# Fitting a minibinder to the helices of VapB2

The putative antitoxin VapB2 from Pyrococcus abyssi offers a binder an extended, largely helical site where leucine, isoleucine, phenylalanine and tryptophan lie among lysines and glutamates. The chemical problem is to cover nonpolar side chains of very different shapes while leaving the charged groups with water or a polar partner.

Target sequence: MSKTITIADDVYYELVKMKGNKSFSELLRELIGKKKKGNLDILMIAFGTMSEEEVKEFKKKIKEVEEWINSWTPVS

Starting minibinder, 85 residues in four helices: PPESLEEKEKRLKKEIQEVLRLMVEVNAGGGPPEAGAEKVLNKLDEIFDAADKEEAEILIRMMEIMIKLRPDVFGPFEEYVKSVQ

Structure prediction before any mutation:
């Protein structure tokens, strides 16, 4: 069962550009689930090109958190 | 037979450790920021989608403490934690 909607030409062409090889239904399902996109935009701040020295410092910080995780329990 | 609490905690810790390993891998790889963030976000979504209510609460507590311990690393995850509550 399908439904028909009317949309503006500029919206249509933007959707075609975004759609690629997907169906319109597939694209619209993705756009409707856009809460994930907000989280993606915020997390992008945490990731970027790091120098070798920055990666080394990042690994050290991550190791500290891993050591905490190994000792942590929810009831303690 | 159902998992014990201890087995559940160990599994959830392992899931978070895999997120940490992925974060290191993405940043060491030098790819575009959106690709790296998407990999980490997809992993977090996978973990929380599979979690029951009790497990999600444990994961949230872990992530809240991680944010408190290293806000310079995990500060951007604060909004994610709000979104899964």
């Amino acid at each position: 069962m399908s439904k028909t909607i009317t949309i503006a030409d500029d919206v249509y062409y933007e959707l075609v550009k975004m759609k690629g090889n997907k169906s319109f239904s597939e694209l619209l399902r993705e756009l409707i689930g856009k809460k994930k996109k907000g989280n993606l935009d915020i997390l992008m701040i945490a990731f970027g090109t790091m120098s070798e020295e920055e990666v080394k410092e990042f690994k050290k910080k991550i190791k500290e958190v891993e050591e905490w995780i190994n000792s942590w329990t929810p009831v303690s | 037979p159902p998992e014990s609490l201890e087995e559940k905690e160990k599994r959830l810790k392992k899931e978070i450790q895999e997120v940490l390993r992925l974060m290191v891998e993405v940043n060491a790889g030098g790819g575009p920021p959106e690709a790296g963030a998407e990999k980490v976000l997809n992993k977090l979504d996978e973990i929380f989608d599979a979690a029951d209510k009790e497990e999600a609460e444990i994961l949230i507590r872990m992530m809240e403490i991680m944010i408190k311990l290293r806000p310079d690393v995990f500060g951007p995850f604060e909004e994610y934690v709000k979104s899964v509550q």

Every structure and every effect on binding described here is computed, not measured. Each candidate makes one mutation in the running best, which is initially the starting design.

1. Leu20Val shortens a side chain on binder helix 1 that rests against target Ile62, Val65 and Glu66. With Leu20Val in place, the binder is predicted to underperform the running best by a wide margin. No reliable bound arrangement emerges, so there are no new contacts to inspect. Valine is shorter and branches closer to the backbone, and it may fail to reproduce leucine's fit. Leu20 stays.

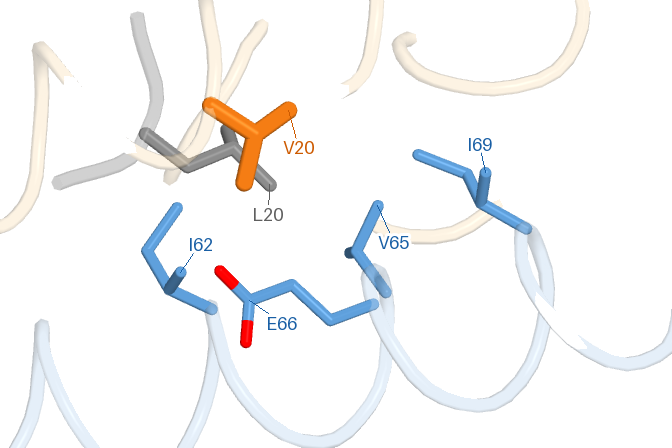
Leu20Val is shown with the old side chain in gray, the new one in orange, and target Ile62, Val65, Glu66 and Ile69 in blue. These views use one predicted model apiece and draw its polar contacts as dashes; the text follows the consensus of the predictions, so the two can differ.

2. Ile65Trp puts a large aromatic ring on binder helix 3, where isoleucine touches target Trp68 and Trp72. The binder bearing Ile65Trp is predicted to engage the target more tightly than the running best does. The tryptophan has the same partners, and its broad indole probably covers them more fully. Elsewhere, binder Lys13 and Gln17 gain hydrogen bonds to the target backbone. This candidate becomes the running best.

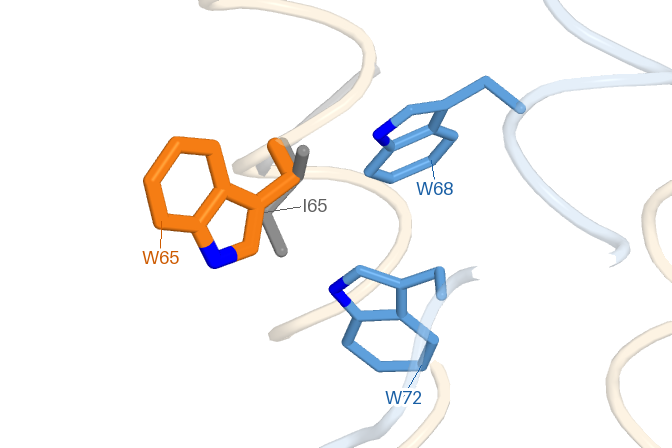
Ile65Trp is shown beside target Trp68 and Trp72.

3. Trp65Val exchanges that indole, which lies against target Trp68 and Trp72, for a small branched side chain. Here Trp65Val lowers predicted binding. Valine still reaches Trp68 but loses Trp72, and the backbone hydrogen bonds just gained disappear. Nonpolar character alone seems insufficient at this position, where surface area probably matters too. The binder keeps Trp65.

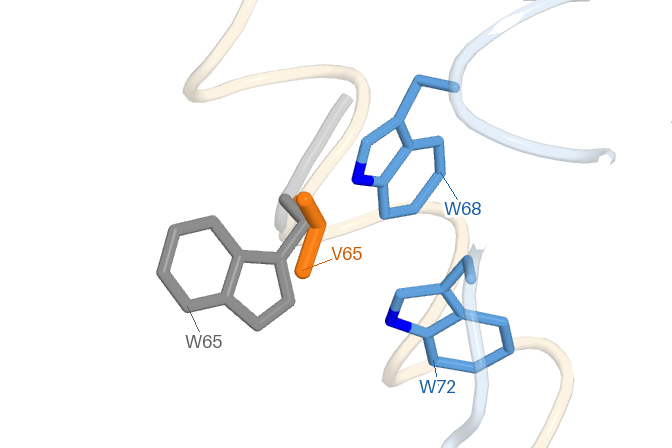
Trp65Val appears with target Trp68 and Trp72.

4. Leu69Lys introduces a positive charge on binder helix 3, replacing a leucine that contacts target Trp68. The modeled complex suggests that Leu69Lys loosens binding relative to the running best. Lysine also contacts Trp68, but packing is lost elsewhere, including that between binder Met62 and target Ile69. A flexible, charged chain may make a poorer cover for this ring than leucine does. Leu69 is retained.

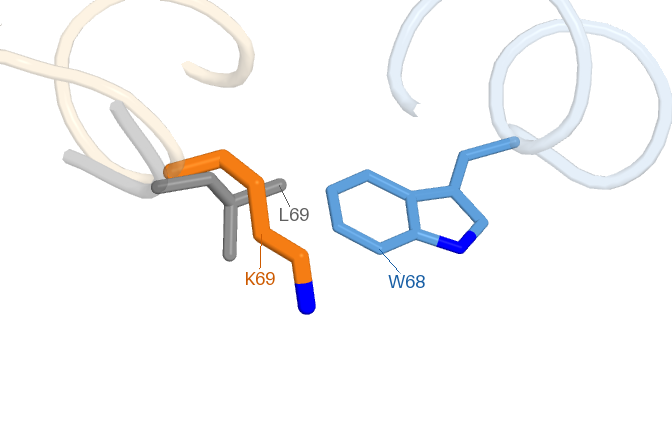
Leu69Lys is drawn next to target Trp68.

5. Leu41His places a polar ring on binder helix 2, where leucine sits among target Lys36, Asn39, Leu40 and Leu43. In the Leu41His variant, the predicted interaction with the target is roughly preserved. Histidine keeps both target leucines and hydrogen-bonds to the backbone of target Lys37. A salt bridge to target Lys36 gives way to one with Lys37, so gains and losses plausibly cancel. The running best is unchanged.

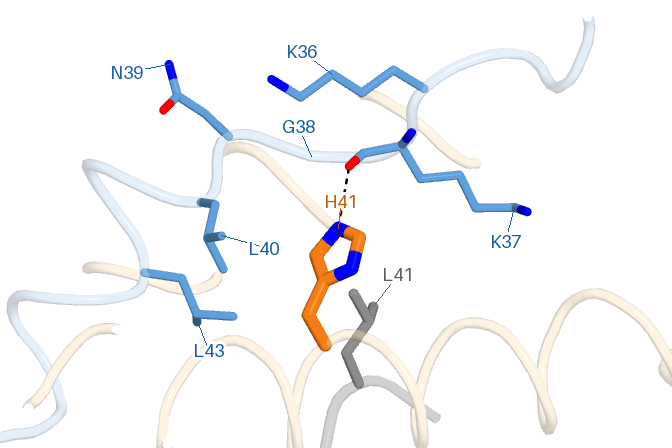
Leu41His is shown with the target stretch from Lys36 to Leu40, along with Leu43.

6. Leu20Lys brings a long, charged side chain to the helix 1 position that meets target Ile62, Val65 and Glu66. Given Leu20Lys, the variant is expected to fall far short of the running best in binding the target. Its placement on the target is too uncertain to assign contacts. Although Glu66 could offer a countercharge, taking an ammonium group out of water beside isoleucine and valine probably costs too much. The mutation is dropped.

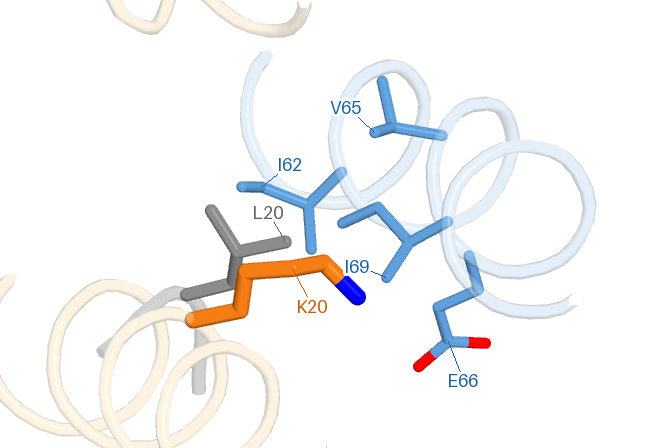
Leu20Lys appears among target Ile62, Val65, Glu66 and Ile69.

7. Leu20Tyr substitutes an aromatic ring for the same leucine, again facing target Ile62, Val65 and Glu66. With Leu20Tyr in place, the binder is computed to perform far below the running best. The complex cannot be modeled with confidence, so the explanation is tentative. With smaller, charged and bulkier replacements all faring poorly, this spot appears to need both the shape and the nonpolar character of leucine, which remains.

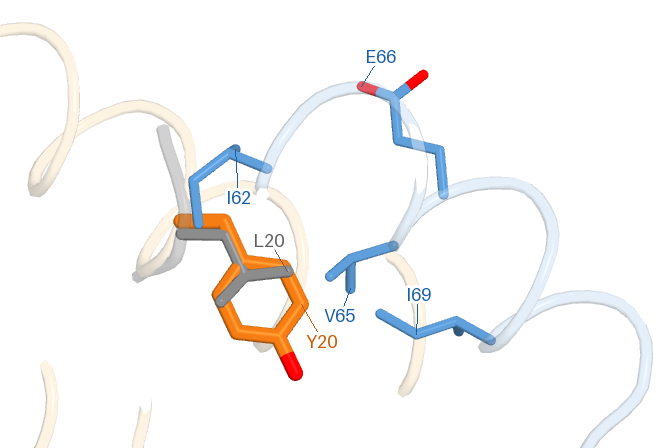
Leu20Tyr is drawn with target Ile62, Val65, Glu66 and Ile69.

8. Met62Leu replaces a flexible side chain on binder helix 3 that touches target Ile69 and Trp72. The binder bearing Met62Leu is predicted to engage the target slightly more tightly than the running best does. Leucine keeps Trp72 and trades Ile69 for target Trp68. Having fewer rotatable bonds than methionine, it may give up less freedom when it settles against the rings. Met62Leu joins Ile65Trp in the running best.

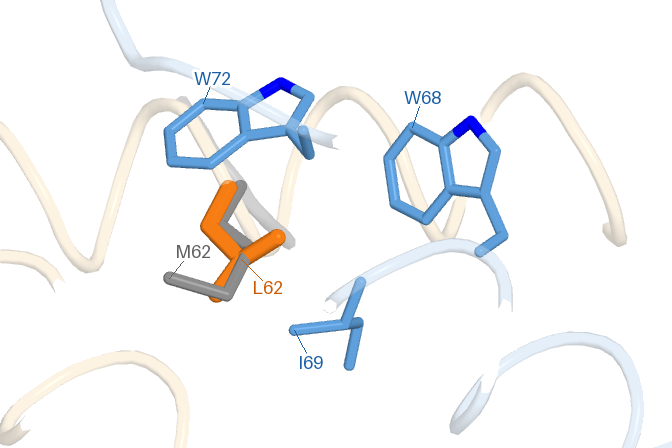
Met62Leu is shown beside target Trp68, Ile69 and Trp72.

9. Ala37Tyr greatly enlarges a residue on binder helix 2 whose methyl group meets target Leu43, Met44 and Phe47. Here Ala37Tyr raises predicted binding. Tyrosine contacts the same residues and probably fills space that alanine leaves open. The surroundings also shift, as target Phe47 loses binder Val26 and Asn27 and gains binder Pro76. Tyr37 is carried forward with Leu62 and Trp65.

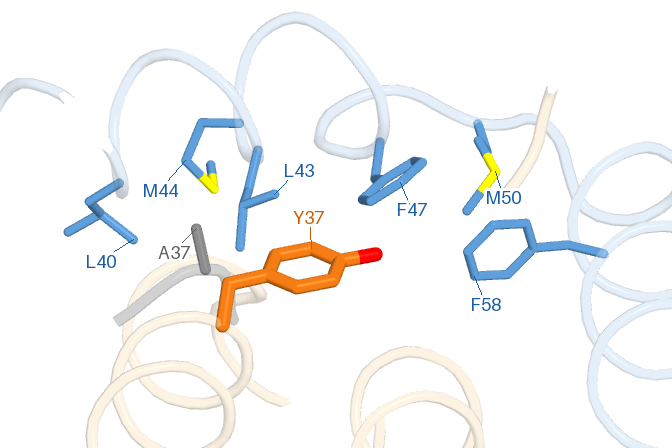
Ala37Tyr appears with target residues including Leu43, Met44 and Phe47.

10. Lys13Leu removes a charge from binder helix 1, where lysine lies along target Ile69, Asn70 and Trp72 and hydrogen-bonds to their backbone. The modeled complex suggests that Lys13Leu weakens binding compared with the running best. Leucine makes nonpolar contact with target Trp68, Ile69 and Trp72, but its side chain cannot donate hydrogen bonds, and binder Gln17 loses its own as well. Lysine probably satisfies carbonyl groups exposed at the end of the target helix, and it stays.

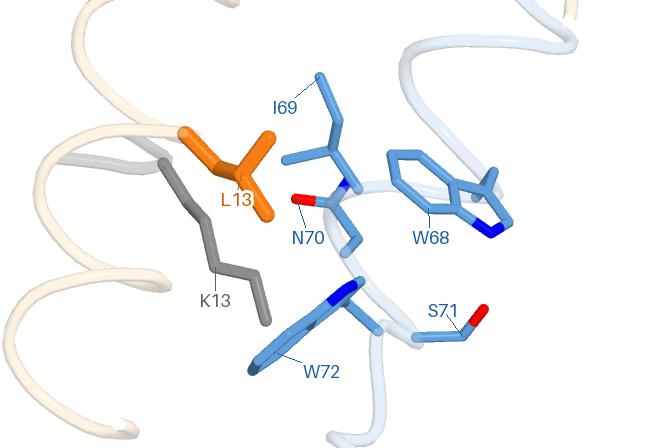
Lys13Leu is shown along the target segment from Trp68 to Trp72.

11. Glu79Asn puts a shorter, neutral side chain on binder helix 4, where glutamate touches target Ile42. In the Glu79Asn variant, the computed interaction is about as strong as in the running best. Asparagine retains Ile42 and adds a hydrogen bond to target Asn39. Such a bond may bring little net benefit when both groups could otherwise bond to water. The mutation is not kept.

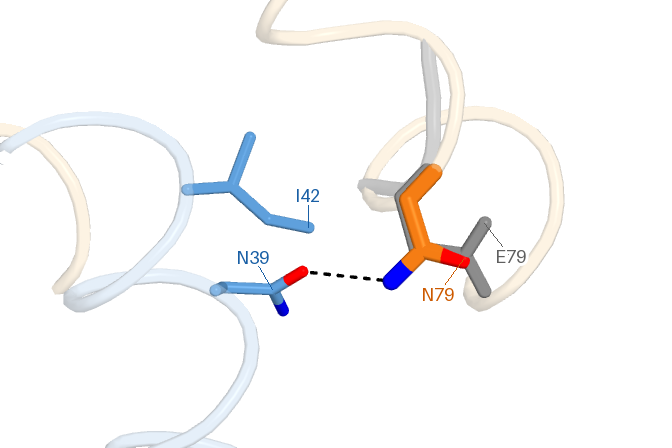
Glu79Asn is drawn beside target Asn39 and Ile42.

12. Arg70Tyr alters a binder loop residue that forms a salt bridge with target Glu64 and contacts target Val65. Given Arg70Tyr, the variant is expected to roughly equal the running best in binding the target. Tyrosine hydrogen-bonds to Glu64 and rests against target Lys61 and Val65. This combination may compensate for the lost ion pair without improving on it. Arg70 remains.

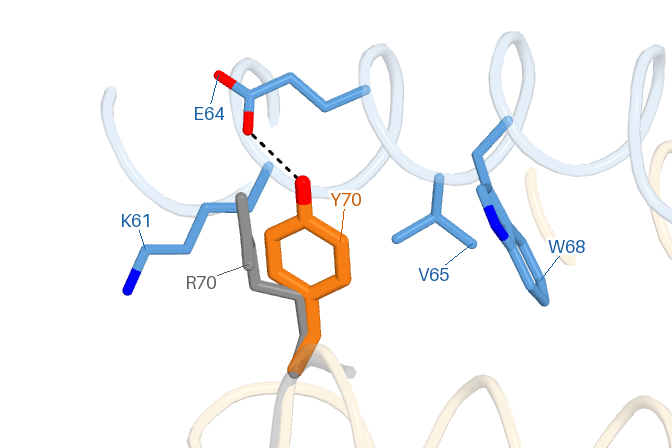
Arg70Tyr appears with target Lys61, Glu64, Val65 and Trp68.

13. Tyr80Leu swaps an aromatic side chain for an aliphatic one on binder helix 4, next to target Asn39. With Tyr80Leu in place, the binder approximately matches the running best in predicted binding. Leucine maintains the contact with Asn39, which suggests that neither the ring nor its hydroxyl is essential here. The running best keeps Tyr80.

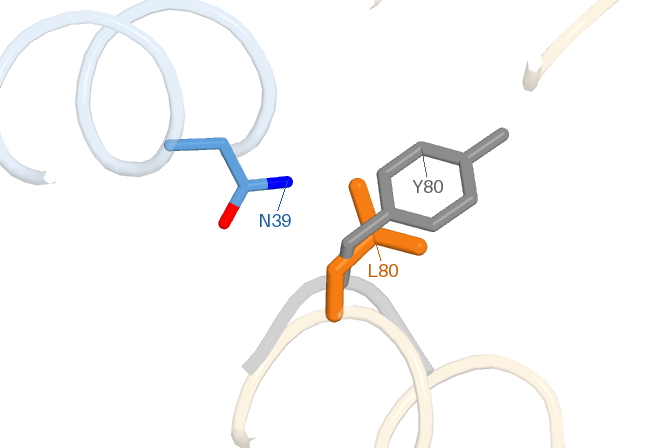
Tyr80Leu is shown next to target Asn39.

14. Pro76His replaces a proline on binder helix 4 that lies against target Ala46 and Phe47. The binder bearing Pro76His is predicted to engage the target about as tightly as the running best does. Histidine meets the same residues, while neighboring binder Phe77 loses touch with Phe47. The larger side chain may simply redistribute the packing around that ring. Pro76 is retained.

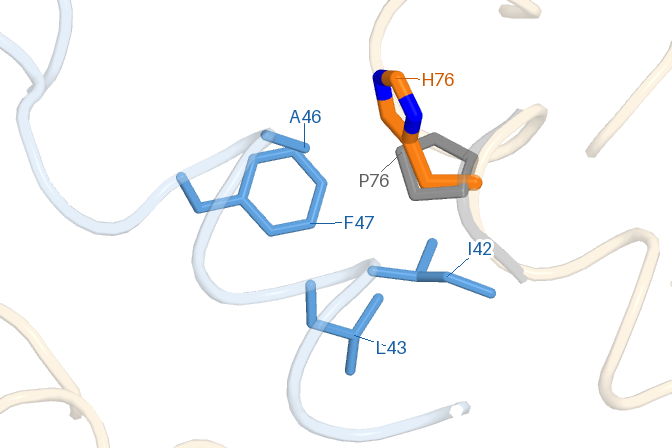
Pro76His is drawn with target Ile42, Leu43, Ala46 and Phe47.

15. Glu38Ile turns an acidic residue on binder helix 2, in contact with target Leu40, into a nonpolar one. Here Glu38Ile keeps predicted binding about steady. Isoleucine also touches Leu40 and finds no further partner. The hydrocarbon portion of glutamate may already supply most of the packing available at this spot. The mutation is set aside.

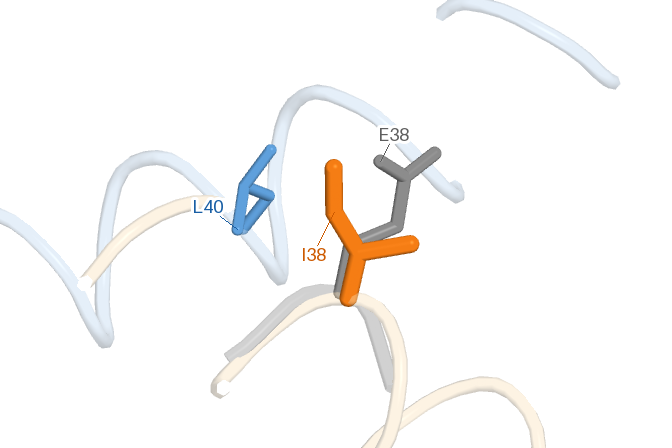
Glu38Ile appears beside target Leu40.

16. Glu9Leu removes a negative charge from binder helix 1, where glutamate meets Pro74 in a target loop. The modeled complex suggests that Leu9 leaves binding essentially unchanged from the running best. Leucine keeps the proline contact, while binder Ile58 loses it. Little additional nonpolar surface may be buried overall, and Glu9 stays.

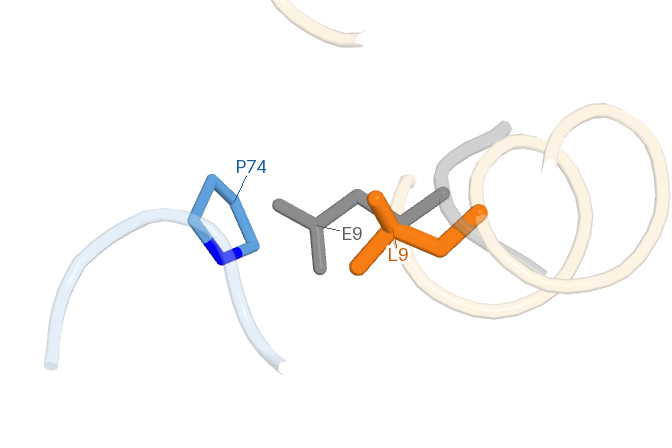
Glu9Leu is shown with target Pro74.

17. Trp65Ile restores the starting residue where the binder's indole meets target Trp68 and Trp72, now with binder Tyr37 and Leu62 present. In the Trp65Ile variant, the predicted interaction is weakened. Isoleucine touches both tryptophans, so the identity of its partners does not explain the difference. The likely advantage of a broad ring appears to persist in this altered setting, and Trp65 is kept.

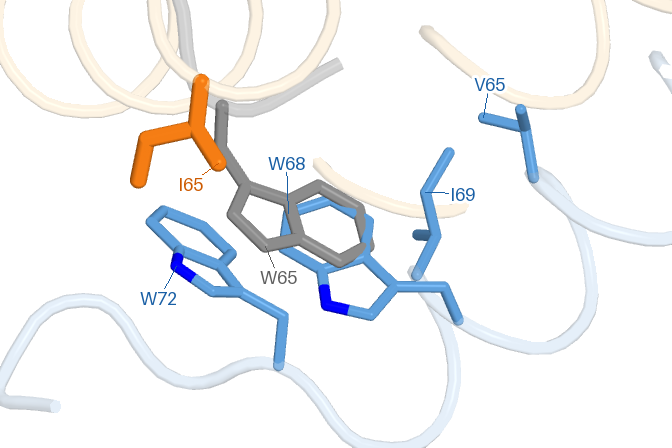
Trp65Ile is drawn among target Val65, Trp68, Ile69 and Trp72.

The best design overall combines Ala37Tyr, Met62Leu and Ile65Trp. It is predicted to bind far better than the starting design, although confidence in its modeled interface is moderate.

Final sequence: PPESLEEKEKRLKKEIQEVLRLMVEVNAGGGPPEAGYEKVLNKLDEIFDAADKEEAEILIRLMEWMIKLRPDVFGPFEEYVKSVQ

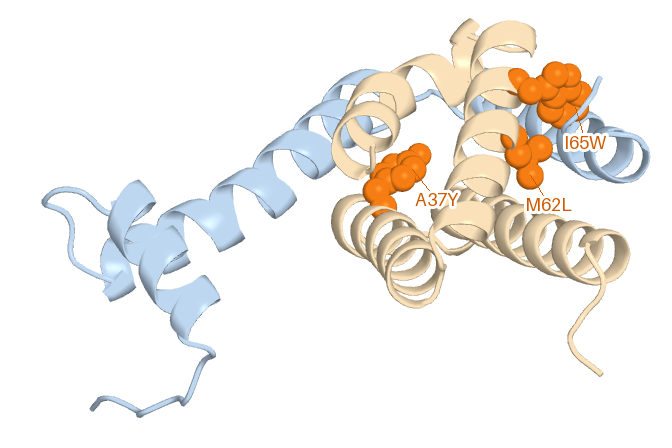
The final complex shows the target in pale blue and the binder in pale orange, with the side chains changed by Ala37Tyr, Met62Leu and Ile65Trp as orange spheres.

Against this target, the predictions favor large aromatic side chains at two positions facing aromatic patches. Binder position 65 does better with tryptophan than with isoleucine or valine against target Trp68 and Trp72. Nearby, leucine is slightly preferred to methionine at binder position 62 and plainly preferred to lysine at 69. Binder position 37 favors tyrosine over alanine against target Leu43, Met44 and Phe47.

The predictions also favor preserving two features of binder helix 1. Leu20, facing target Ile62 and Val65, is the most sensitive position tested, and valine, lysine and tyrosine are all best avoided there. Binder Lys13 supplies hydrogen bonds to the target backbone that leucine's packing does not appear to replace. By contrast, the single substitutions tried at binder positions 9, 38, 41, 70, 76, 79 and 80 change predicted binding little, even when they add a hydrogen bond or a nonpolar group. The favored binder covers the target's aromatic patches broadly, keeps leucine at positions 20 and 69, and offers a hydrogen-bond donor where the target helix ends.